# Substitutions in a nanobody against a cupin type-1 domain-containing protein

The target was a bacterial cupin type-1 domain-containing protein.

Target sequence: MSRAADANNQSLADSLIPLSAPFEDARGSIQTLVDGGIQSVQVITSKAGSIRANHYHRSDSHYMYVVKGTMKYFHRPTGDTSVPKWLMVKEGQMVFTPPLVEHAVEFLEDSVFINITGKPRDQGSYEDDLVRVELYKPAGKSS

Starting nanobody, numbered sequentially along the chain: DVQLQASGGGSVQAGGSLRLSCVASQNISSFYQLGWYRQVPGSQRERVALIVAGYEYYAGSVEGRFTISRDNAKNSIYLQMNNLKPEDSAVYYCRAHGFGEYWGQGTQVTVSS

A model of the two together, with the target as the first chain:
């Protein structure tokens, strides 16, 4: 666990959640992700090279748990004009995005992740809460 | 609803050490922020130490002396306080924040010169 100090809570680079070890027995394992406050859960697939998000939420927050694959997660507080920070989120890892944090995800391989939100994901509520930004734009050609 | 139970406060001479504990009623592994705050009567509650995702942050007045940690298996958050000073005397509150926000009941720390 890092002991480095960084007082800017909204711009903190590493959003990776340190999950508990799964419960294991002869039948397999159980990994707890989020206990309570859940309004919506989605399973999302994404092809290698694709980009998702490029937005921030006014009030919603969410966890993204990688079931398979690898994603490069960019983030920056809204209003910040510096180069966004980023981290790799791999199979078995989970990242959290608070409100008012711009984020974008590039998938480095075919991936499956679970998106867990604190607000409902009906069409109207989602679009009202979403503000699109151009946080990350990859160079080169898409596959 | 998450319940947080703080403990480990007490009286100690300046230069001494204390370890505060905060036990949650359920899994803390997914909380985005975990932390310790303190308050003296008549003042605002102030941040002492935070874990934000995997990173630790400290108030300047305690950096190098206090260490925050977590033990997900025990649903616990700790504050190791070394080289205590009289100005560290306060009620210390633990906090867990994710989709919701939860506070412990507080534990008194008193440092005498």
């Amino acid at each position: 666990m890092s002991r480095a100090a960084d007082a800017n809570n909204q711009s903190l680079a590493d959003s990776l959640i340190p999950l508990s070890a799964p419960f294991e027995d002869a039948r397999g394992s159980i990994q707890t992700l989020v206990d309570g406050g859940i309004q919506s859960v989605q399973v999302i697939t994404s092809k290698a090279g694709s980009i998702r998000a490029n937005h921030y939420h006014r009030s919603d927050s969410h966890y993204m748990y990688v079931v398979k694959g690898t994603m490069k997660y960019f983030h920056r507080p809204t209003g910040d004009t510096s180069v966004p920070k980023w981290l790799m989120v791999k199979e078995g890892q989970m990242v959290f995005t608070p409100p008012l944090v711009e984020h974008a995800v590039e998938f480095l391989e075919d991936s499956v992740f679970i998106n867990i939100t604190g607000k409902p994901r009906d069409q109207g509520s989602y679009e009202d809460d979403l503000v699109r930004v151009e946080l990350y734009k990859p160079a080169g050609k898409s596959s | 609803d998450v319940q947080l139970q703080a403990s480990g406060g007490g009286s100690v001479q300046a230069g001494g050490s204390l370890r505060l504990s905060c036990v949650a009623s359920q899994n803390i592994s997914s909380f985005y922020q975990l932390g310790w705050y303190r308050q003296v009567p008549g003042s605002q509650r102030e941040r002492v130490a935070l874990i934000v995702a995997g990173y630790e942050y400290y108030a300047g007045s305690v950096e190098g002396r206090f260490t925050i940690s977590r033990d997900n298996a025990k649903n616990s958050i700790y504050l190791q306080m070394n080289n205590l000073k009289p100005e560290d005397s306060a009620v210390y509150y633990c906090r867990a924040h994710g989709f919701g926000e939860y506070w412990g009941q507080g534990t008194q720390v008193t440092v005498s010169s």

Every structure and binding change described here was computed, not measured.

## Trial 1: alanine 53 to tyrosine

The nanobody's Ala53, in CDR2, rested against the target's Ser15. Predicted binding after its substitution with tyrosine was stronger, and this variant became the reference.

Tyr53 kept Ser15, reached the target's Ile17 and hydrogen-bonded to the backbone of Phe96. The pose shifted, with the nanobody's Ser30 settling against target Tyr63 and its Glu56 leaving target Ser2. The ring probably supplied both a packing surface and the reach to place a hydroxyl at the Phe96 strand.

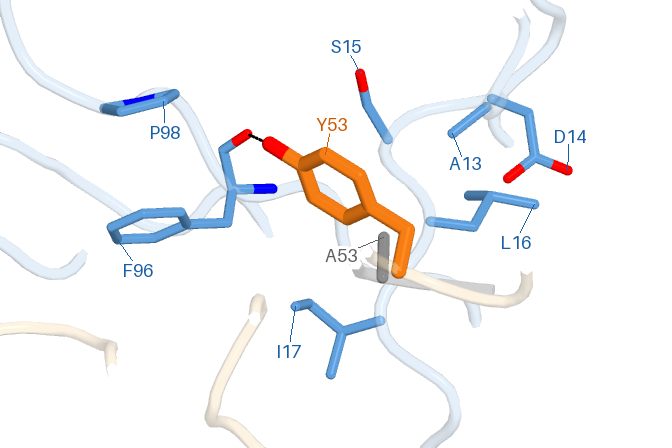
Alanine 53 to tyrosine near target Ser15, Ile17 and Phe96, with the old side chain gray, the new one orange and target residues blue. Each close-up shows one of several predicted models, with close polar atoms joined by dashes; the text follows the consensus of the predictions, so the two can differ.

## Trial 2: phenylalanine 31 to leucine

Phe31, in CDR1, only grazed the target's Ile17 and Tyr63. Leucine here was predicted to be strongly affinity-reducing.

The variant had no reliable pose. Such light contacts do not explain the loss, though the ring may have supported the shape of CDR1.

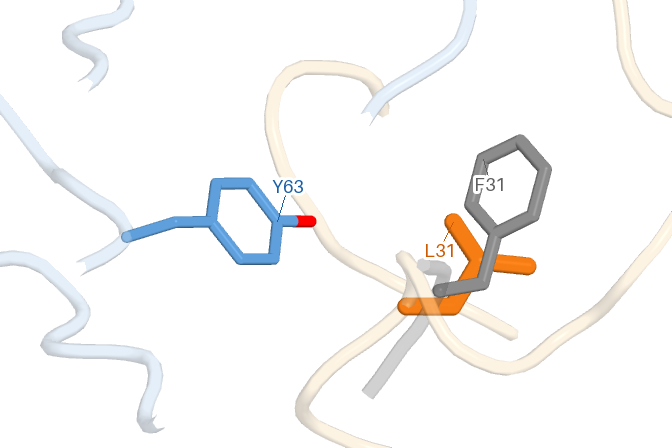
Phenylalanine 31 to leucine beside target Tyr63.

## Trial 3: serine 29 to alanine and phenylalanine 31 to histidine

In CDR1, Ser29 lay against the target's Leu19 and Ser20 and hydrogen-bonded to the latter, while Phe31 brushed Ile17 and Tyr63. Versus the reference, the alanine and histidine variant was predicted to bind worse.

Its placement was uncertain. Alanine removed a hydroxyl and histidine made the ring more polar, but their effects could not be separated.

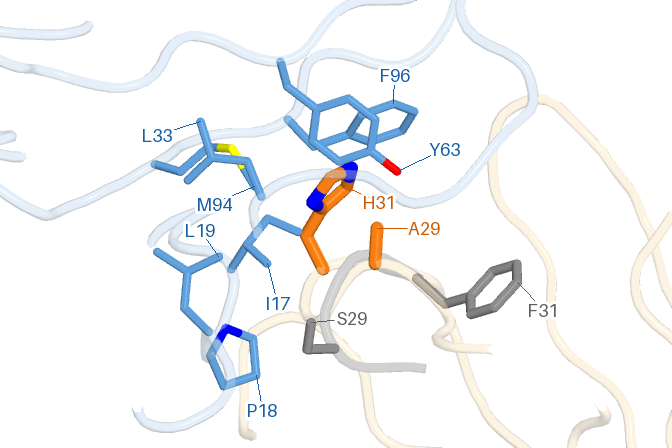
Serine 29 to alanine and phenylalanine 31 to histidine, overlaid on the reference pose near target Ile17, Leu19 and Tyr63.

## Trial 4: tyrosine 53 to lysine

Tyr53 contacted the target's Ser15 and Ile17 and hydrogen-bonded to the Phe96 backbone. Modelled binding after the change to lysine was weaker.

No dependable arrangement emerged. Lysine has reach, but a flexible, charged chain probably suited this partly hydrophobic site less than a flat ring.

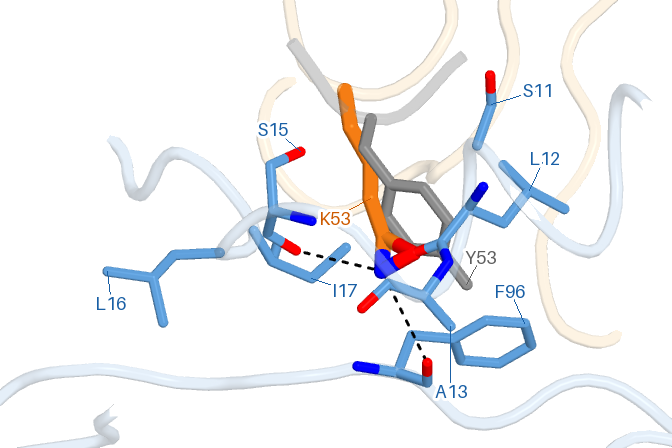
Tyrosine 53 to lysine near target Ser15, Ile17 and Phe96.

## Trial 5: tyrosine 53 to isoleucine

Isoleucine next replaced the same tyrosine, which bridged the target's Ser15, Ile17 and Phe96. The prediction marked this substitution as strongly affinity-reducing.

The binding mode was unresolved. Isoleucine lacks the hydroxyl, but so did the starting alanine, so its branched shape may also have fitted poorly.

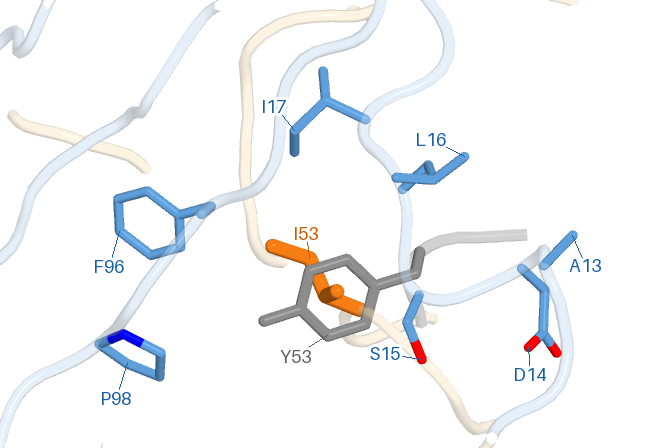
Tyrosine 53 to isoleucine among target Ser15, Ile17 and Phe96.

## Trial 6: phenylalanine 31 to tyrosine and tyrosine 53 to glutamate

Phe31 skimmed the target's Ile17 and Tyr63, while Tyr53 met Ser15, Ile17 and the Phe96 backbone. Against the reference, the tyrosine and glutamate variant was expected to bind far worse.

It could not be placed with confidence. Glutamate cannot ordinarily donate a hydrogen bond and would bring charge near hydrophobic residues, although the added hydroxyl at 31 could also have mattered.

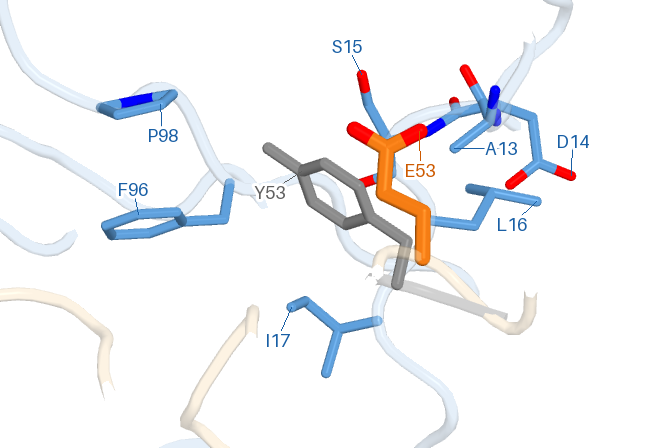
Tyrosine 53 to glutamate, overlaid on the reference pose near target Asp14, Ile17 and Phe96.

## Trial 7: tyrosine 53 to leucine

This trial put leucine in place of Tyr53, again removing the ring beside the target's Ser15 and Ile17 and the bond to Phe96. Computed binding afterwards was much weaker.

No convincing pose remained. Together with isoleucine, this suggested that hydrophobic bulk could not stand in for a flat ring with a polar tip.

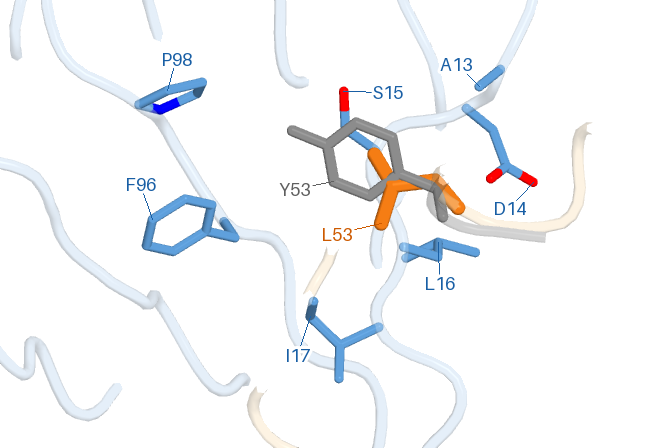
Tyrosine 53 to leucine, superimposed on the reference pose by target Ser15, Ile17 and Phe96.

## Trial 8: phenylalanine 99 to isoleucine

Phe99, in CDR3, nestled among the target's Val34, Gly37, Ile38, Tyr63, Phe96, Ile116, Thr117 and Gly118. Isoleucine was computed to be strongly affinity-reducing.

The complex lost its well-defined arrangement. A shorter, branched side chain probably could not fill this largely hydrophobic pocket or meet its aromatic walls as phenylalanine did.

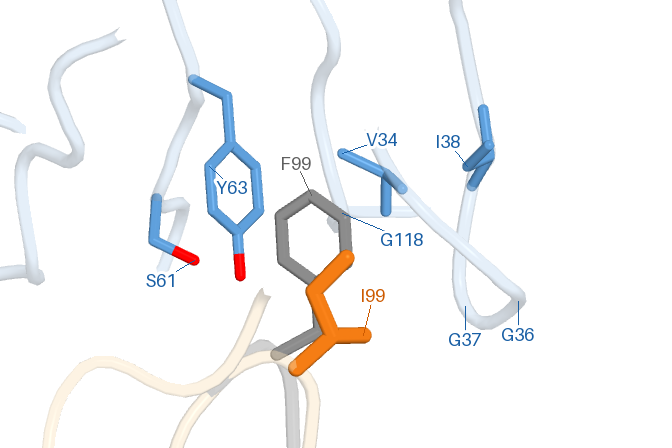
Phenylalanine 99 to isoleucine, overlaid on the reference pose among target Val34, Ile38, Tyr63 and Gly118.

## Trial 9: glycine 98 to leucine

Gly98, also in CDR3, made only faint contact with the target's Tyr63 and Phe96. Versus the reference, the leucine variant was predicted to bind much worse.

Its position on the target was unclear. Glycine takes little room and permits unusual backbone angles, either of which may have helped seat the nanobody's neighboring Phe99.

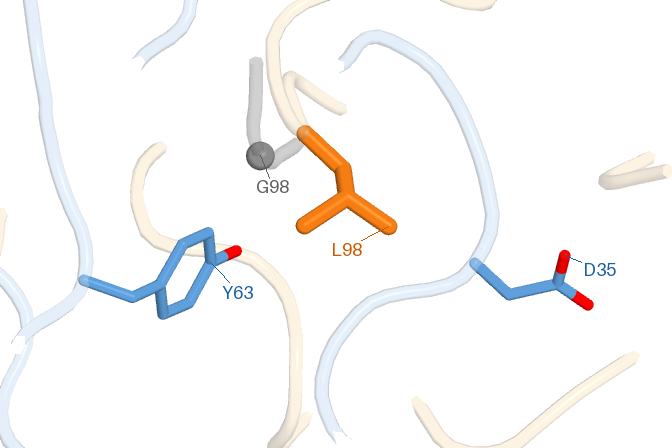
Glycine 98 to leucine near target Asp35 and Tyr63.

## Trial 10: serine 29 to aspartate and tyrosine 32 to phenylalanine

Ser29 touched the target's Leu19 and hydrogen-bonded to Ser20, while Tyr32, further along CDR1, leaned on Phe96 and Pro98. Predicted binding after both substitutions was far weaker.

No trustworthy pose was found. The new charge at 29, the missing hydroxyl at 32, or both could have been responsible.

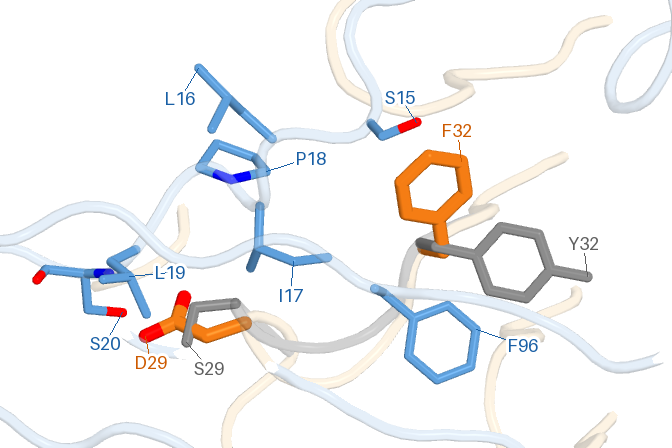
Serine 29 to aspartate and tyrosine 32 to phenylalanine, laid over the reference pose near target Leu19, Ser20 and Phe96.

## Trial 11: glutamine 26 to tyrosine and serine 30 to leucine

In CDR1, Gln26 just reached the target's Asp35. Ser30 sat against Val34 and Tyr63, with a hydrogen bond from its own backbone to Tyr63. The tyrosine and leucine pair was predicted to be strongly affinity-reducing.

The pose became uncertain. Both substitutions replaced polar side chains with larger, more hydrophobic ones, and neither could be blamed alone.

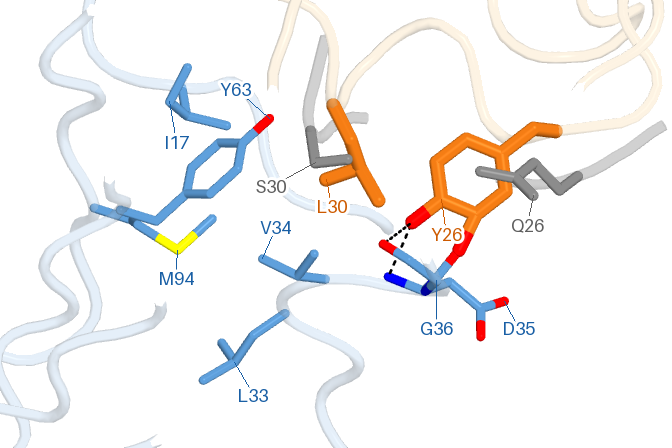
Glutamine 26 to tyrosine and serine 30 to leucine near target Val34, Asp35 and Tyr63.

## Trial 12: leucine 50 to tyrosine

Leu50, in CDR2, touched Met1 at the target's N-terminus. Compared with the reference, the tyrosine variant was expected to bind worse.

It had no reliable placement. A contact with a chain end explains little here, though the larger ring may have crowded nearby nanobody residues.

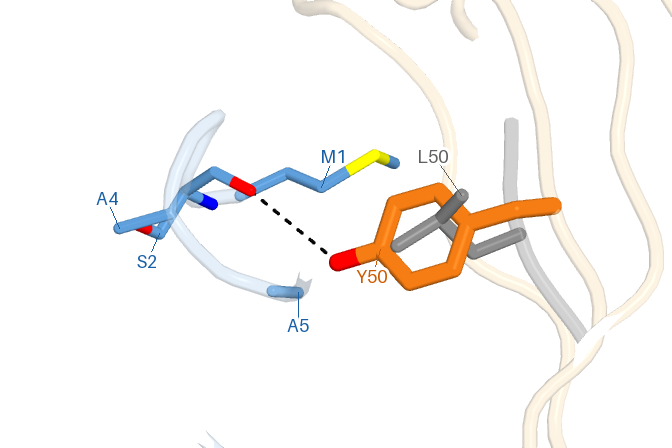
Leucine 50 to tyrosine near target Met1, Ser2 and Ala5.

## Trial 13: tyrosine 55 to isoleucine and glycine 98 to methionine

Tyr55, in CDR2, rested on the target's Leu12 and Ala13, while Gly98 brushed Tyr63 and Phe96. Modelled binding after the two substitutions was much weaker.

The arrangement was again unresolved. Leucine at 98 had been damaging by itself, making methionine a plausible cause, but the effect of isoleucine at 55 remained unknown.

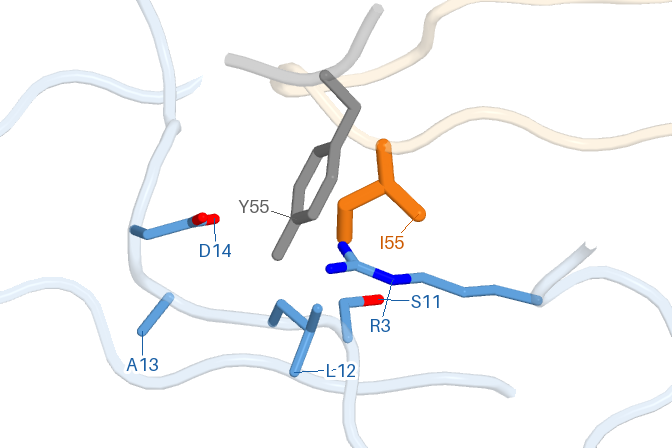
Tyrosine 55 to isoleucine near target Arg3, Leu12 and Ala13.

## Trial 14: serine 30 to tyrosine

Ser30 contacted the target's Val34 and Tyr63 and bonded to Tyr63 through its own backbone. Tyrosine was predicted to be strongly affinity-enhancing, and this variant, which retained Tyr53, became the reference.

Tyr30 preserved those interactions, extended to the target's Asp35 and hydrogen-bonded to the Gly36 backbone. The nanobody's Asn27 gained a hydrogen bond to Asp35, while its Ser29 stopped packing against target Leu19 and Ser20. As at position 53, a ring probably helped by covering surface while bringing a hydroxyl to the target's main chain. The earlier loss with leucine, paired with Tyr26, was therefore not a general ban on size here.

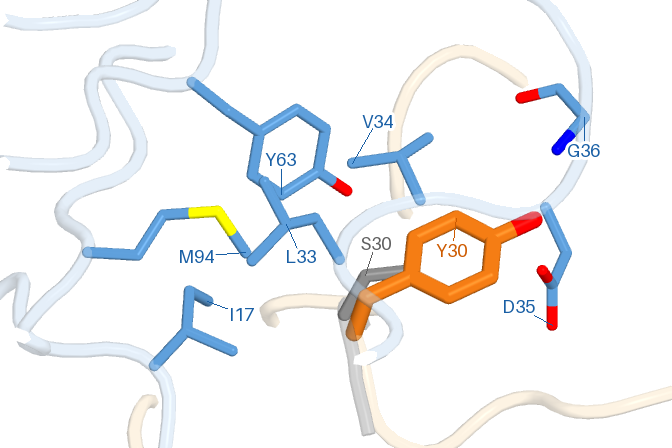
Serine 30 to tyrosine beside target Val34, Asp35, Gly36 and Tyr63.

## Trial 15: serine 29 to glycine

Ser29 still hydrogen-bonded to the target's Ser20. Versus the reference, the glycine variant was predicted to bind about equally well, and it was not carried forward.

Gly29 only skimmed the target from Ile17 to Ser20. The nanobody's Asn27 now bonded to Ser20, and its framework Asn72 touched Ser20 and bonded to the Pro18 backbone. Meanwhile, Asn27 lost packing with target Asp35, Tyr30 its bond to Gly36, and Tyr55 its contact with Arg3. These gains and losses may have cancelled.

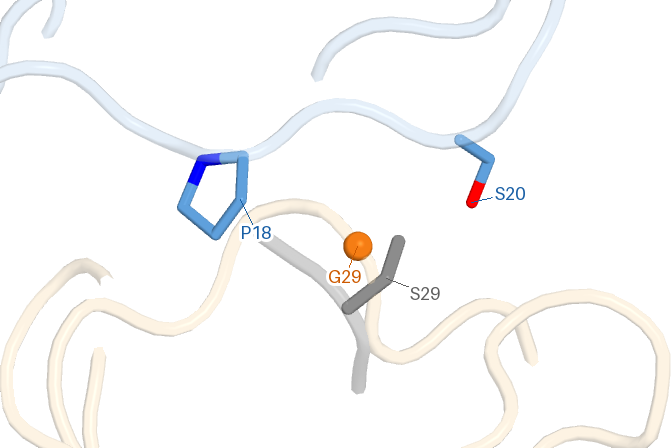
Serine 29 to glycine near target Pro18 and Ser20.

## Trial 16: serine 29 to valine

Valine next replaced Ser29, removing the hydroxyl that bonded to the target's Ser20. Computed binding afterwards was far weaker.

No credible pose emerged. Since glycine had been tolerated, the missing hydrogen bond was an unlikely sole cause. Valine's branching may have crowded the site or strained the loop.

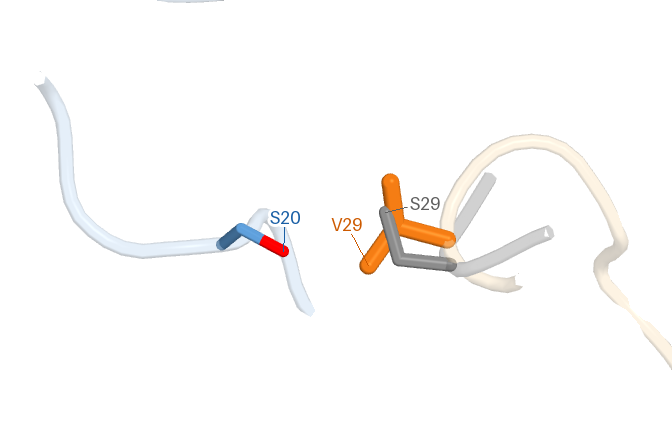
Serine 29 to valine, overlaid on the reference pose beside target Ser20.

## Trial 17: glycine 54 to serine

Gly54, in CDR2, lightly touched the target's Pro18. Serine was predicted to be roughly affinity-neutral, leaving the reference unchanged.

Ser54 made no consistent contact with the target, suggesting that this peripheral position had room for a small polar group.

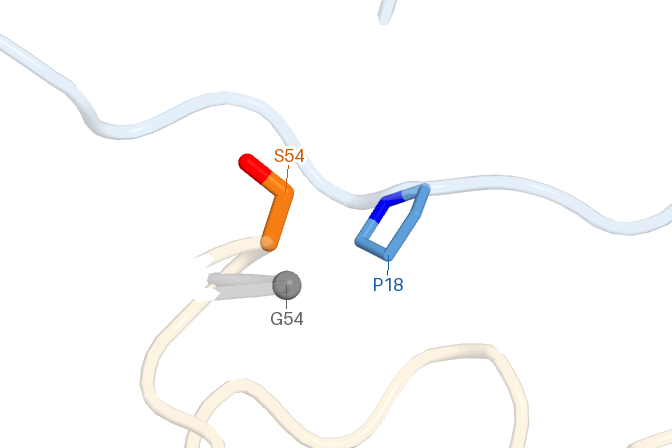
Glycine 54 to serine near target Pro18.

## Trial 18: glycine 54 to serine and tyrosine 55 to valine

Gly54 grazed the target's Pro18, and Tyr55 lay against Arg3 and Ala13. Versus the reference, the serine and valine variant was predicted to bind better, and both substitutions were kept.

Each new residue only brushed the target's Ala13, so the contacts did not explain the gain. Because serine alone had been neutral, valine or the combination probably mattered, perhaps by letting CDR2 settle more comfortably.

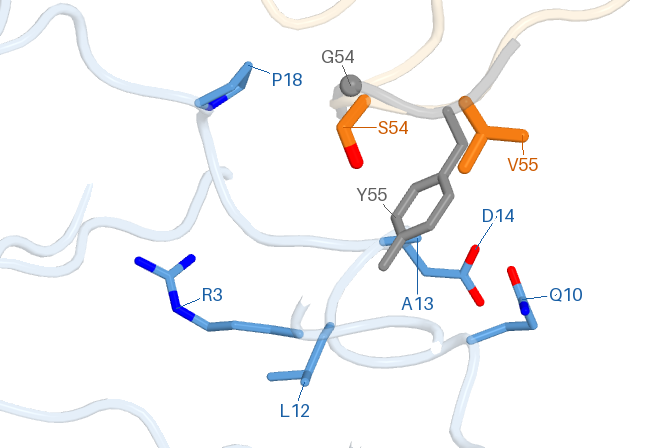
Glycine 54 to serine and tyrosine 55 to valine near target Arg3, Ala13 and Pro18.

## The final design and what the target wants

The best design carried Tyr30, Tyr53, Ser54 and Val55. It had a confidently modelled interface and was predicted to bind far better than the starting nanobody.

Final sequence: DVQLQASGGGSVQAGGSLRLSCVASQNISYFYQLGWYRQVPGSQRERVALIVYSVEYYAGSVEGRFTISRDNAKNSIYLQMNNLKPEDSAVYYCRAHGFGEYWGQGTQVTVSS

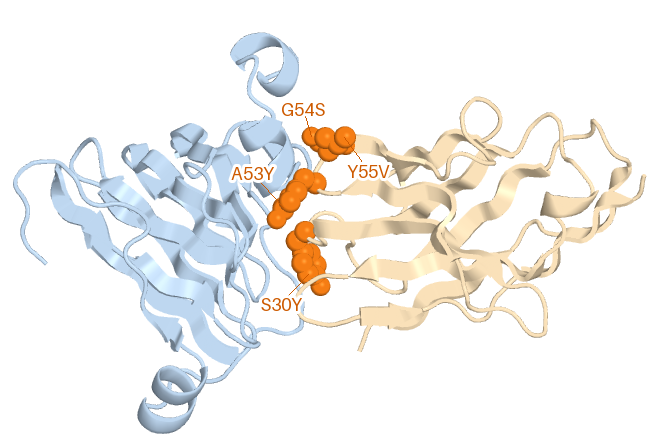
The final complex, with the target pale blue, the nanobody pale orange and the substituted side chains as orange spheres.

The predictions favored an interface carried by aromatic nanobody residues. Phe99 filled the pocket around the target's Val34, Ile38, Tyr63, Phe96 and Ile116. Tyr30 covered Val34, Asp35 and Tyr63, while Tyr53 lay along Asp14 to Ile17, and these tyrosines hydrogen-bonded to the target backbone at Gly36 and Phe96, respectively. The nanobody's Tyr32 added packing against target Phe96 and Pro98, and its Asn27 and Asn72 bonded to target Asp35 and Ser20.

Around these anchors, the predictions favored serine or glycine at nanobody position 29, glycine at 98, phenylalanine at 31, leucine at 50, and serine and valine together at 54 and 55. They argued against branched aliphatic replacements for the rings at 31, 53 and 99, lysine at 53, valine at 29, bulk at 98 and tyrosine at 50. Added size was favored where a ring could lie against the target and its hydroxyl could reach the backbone.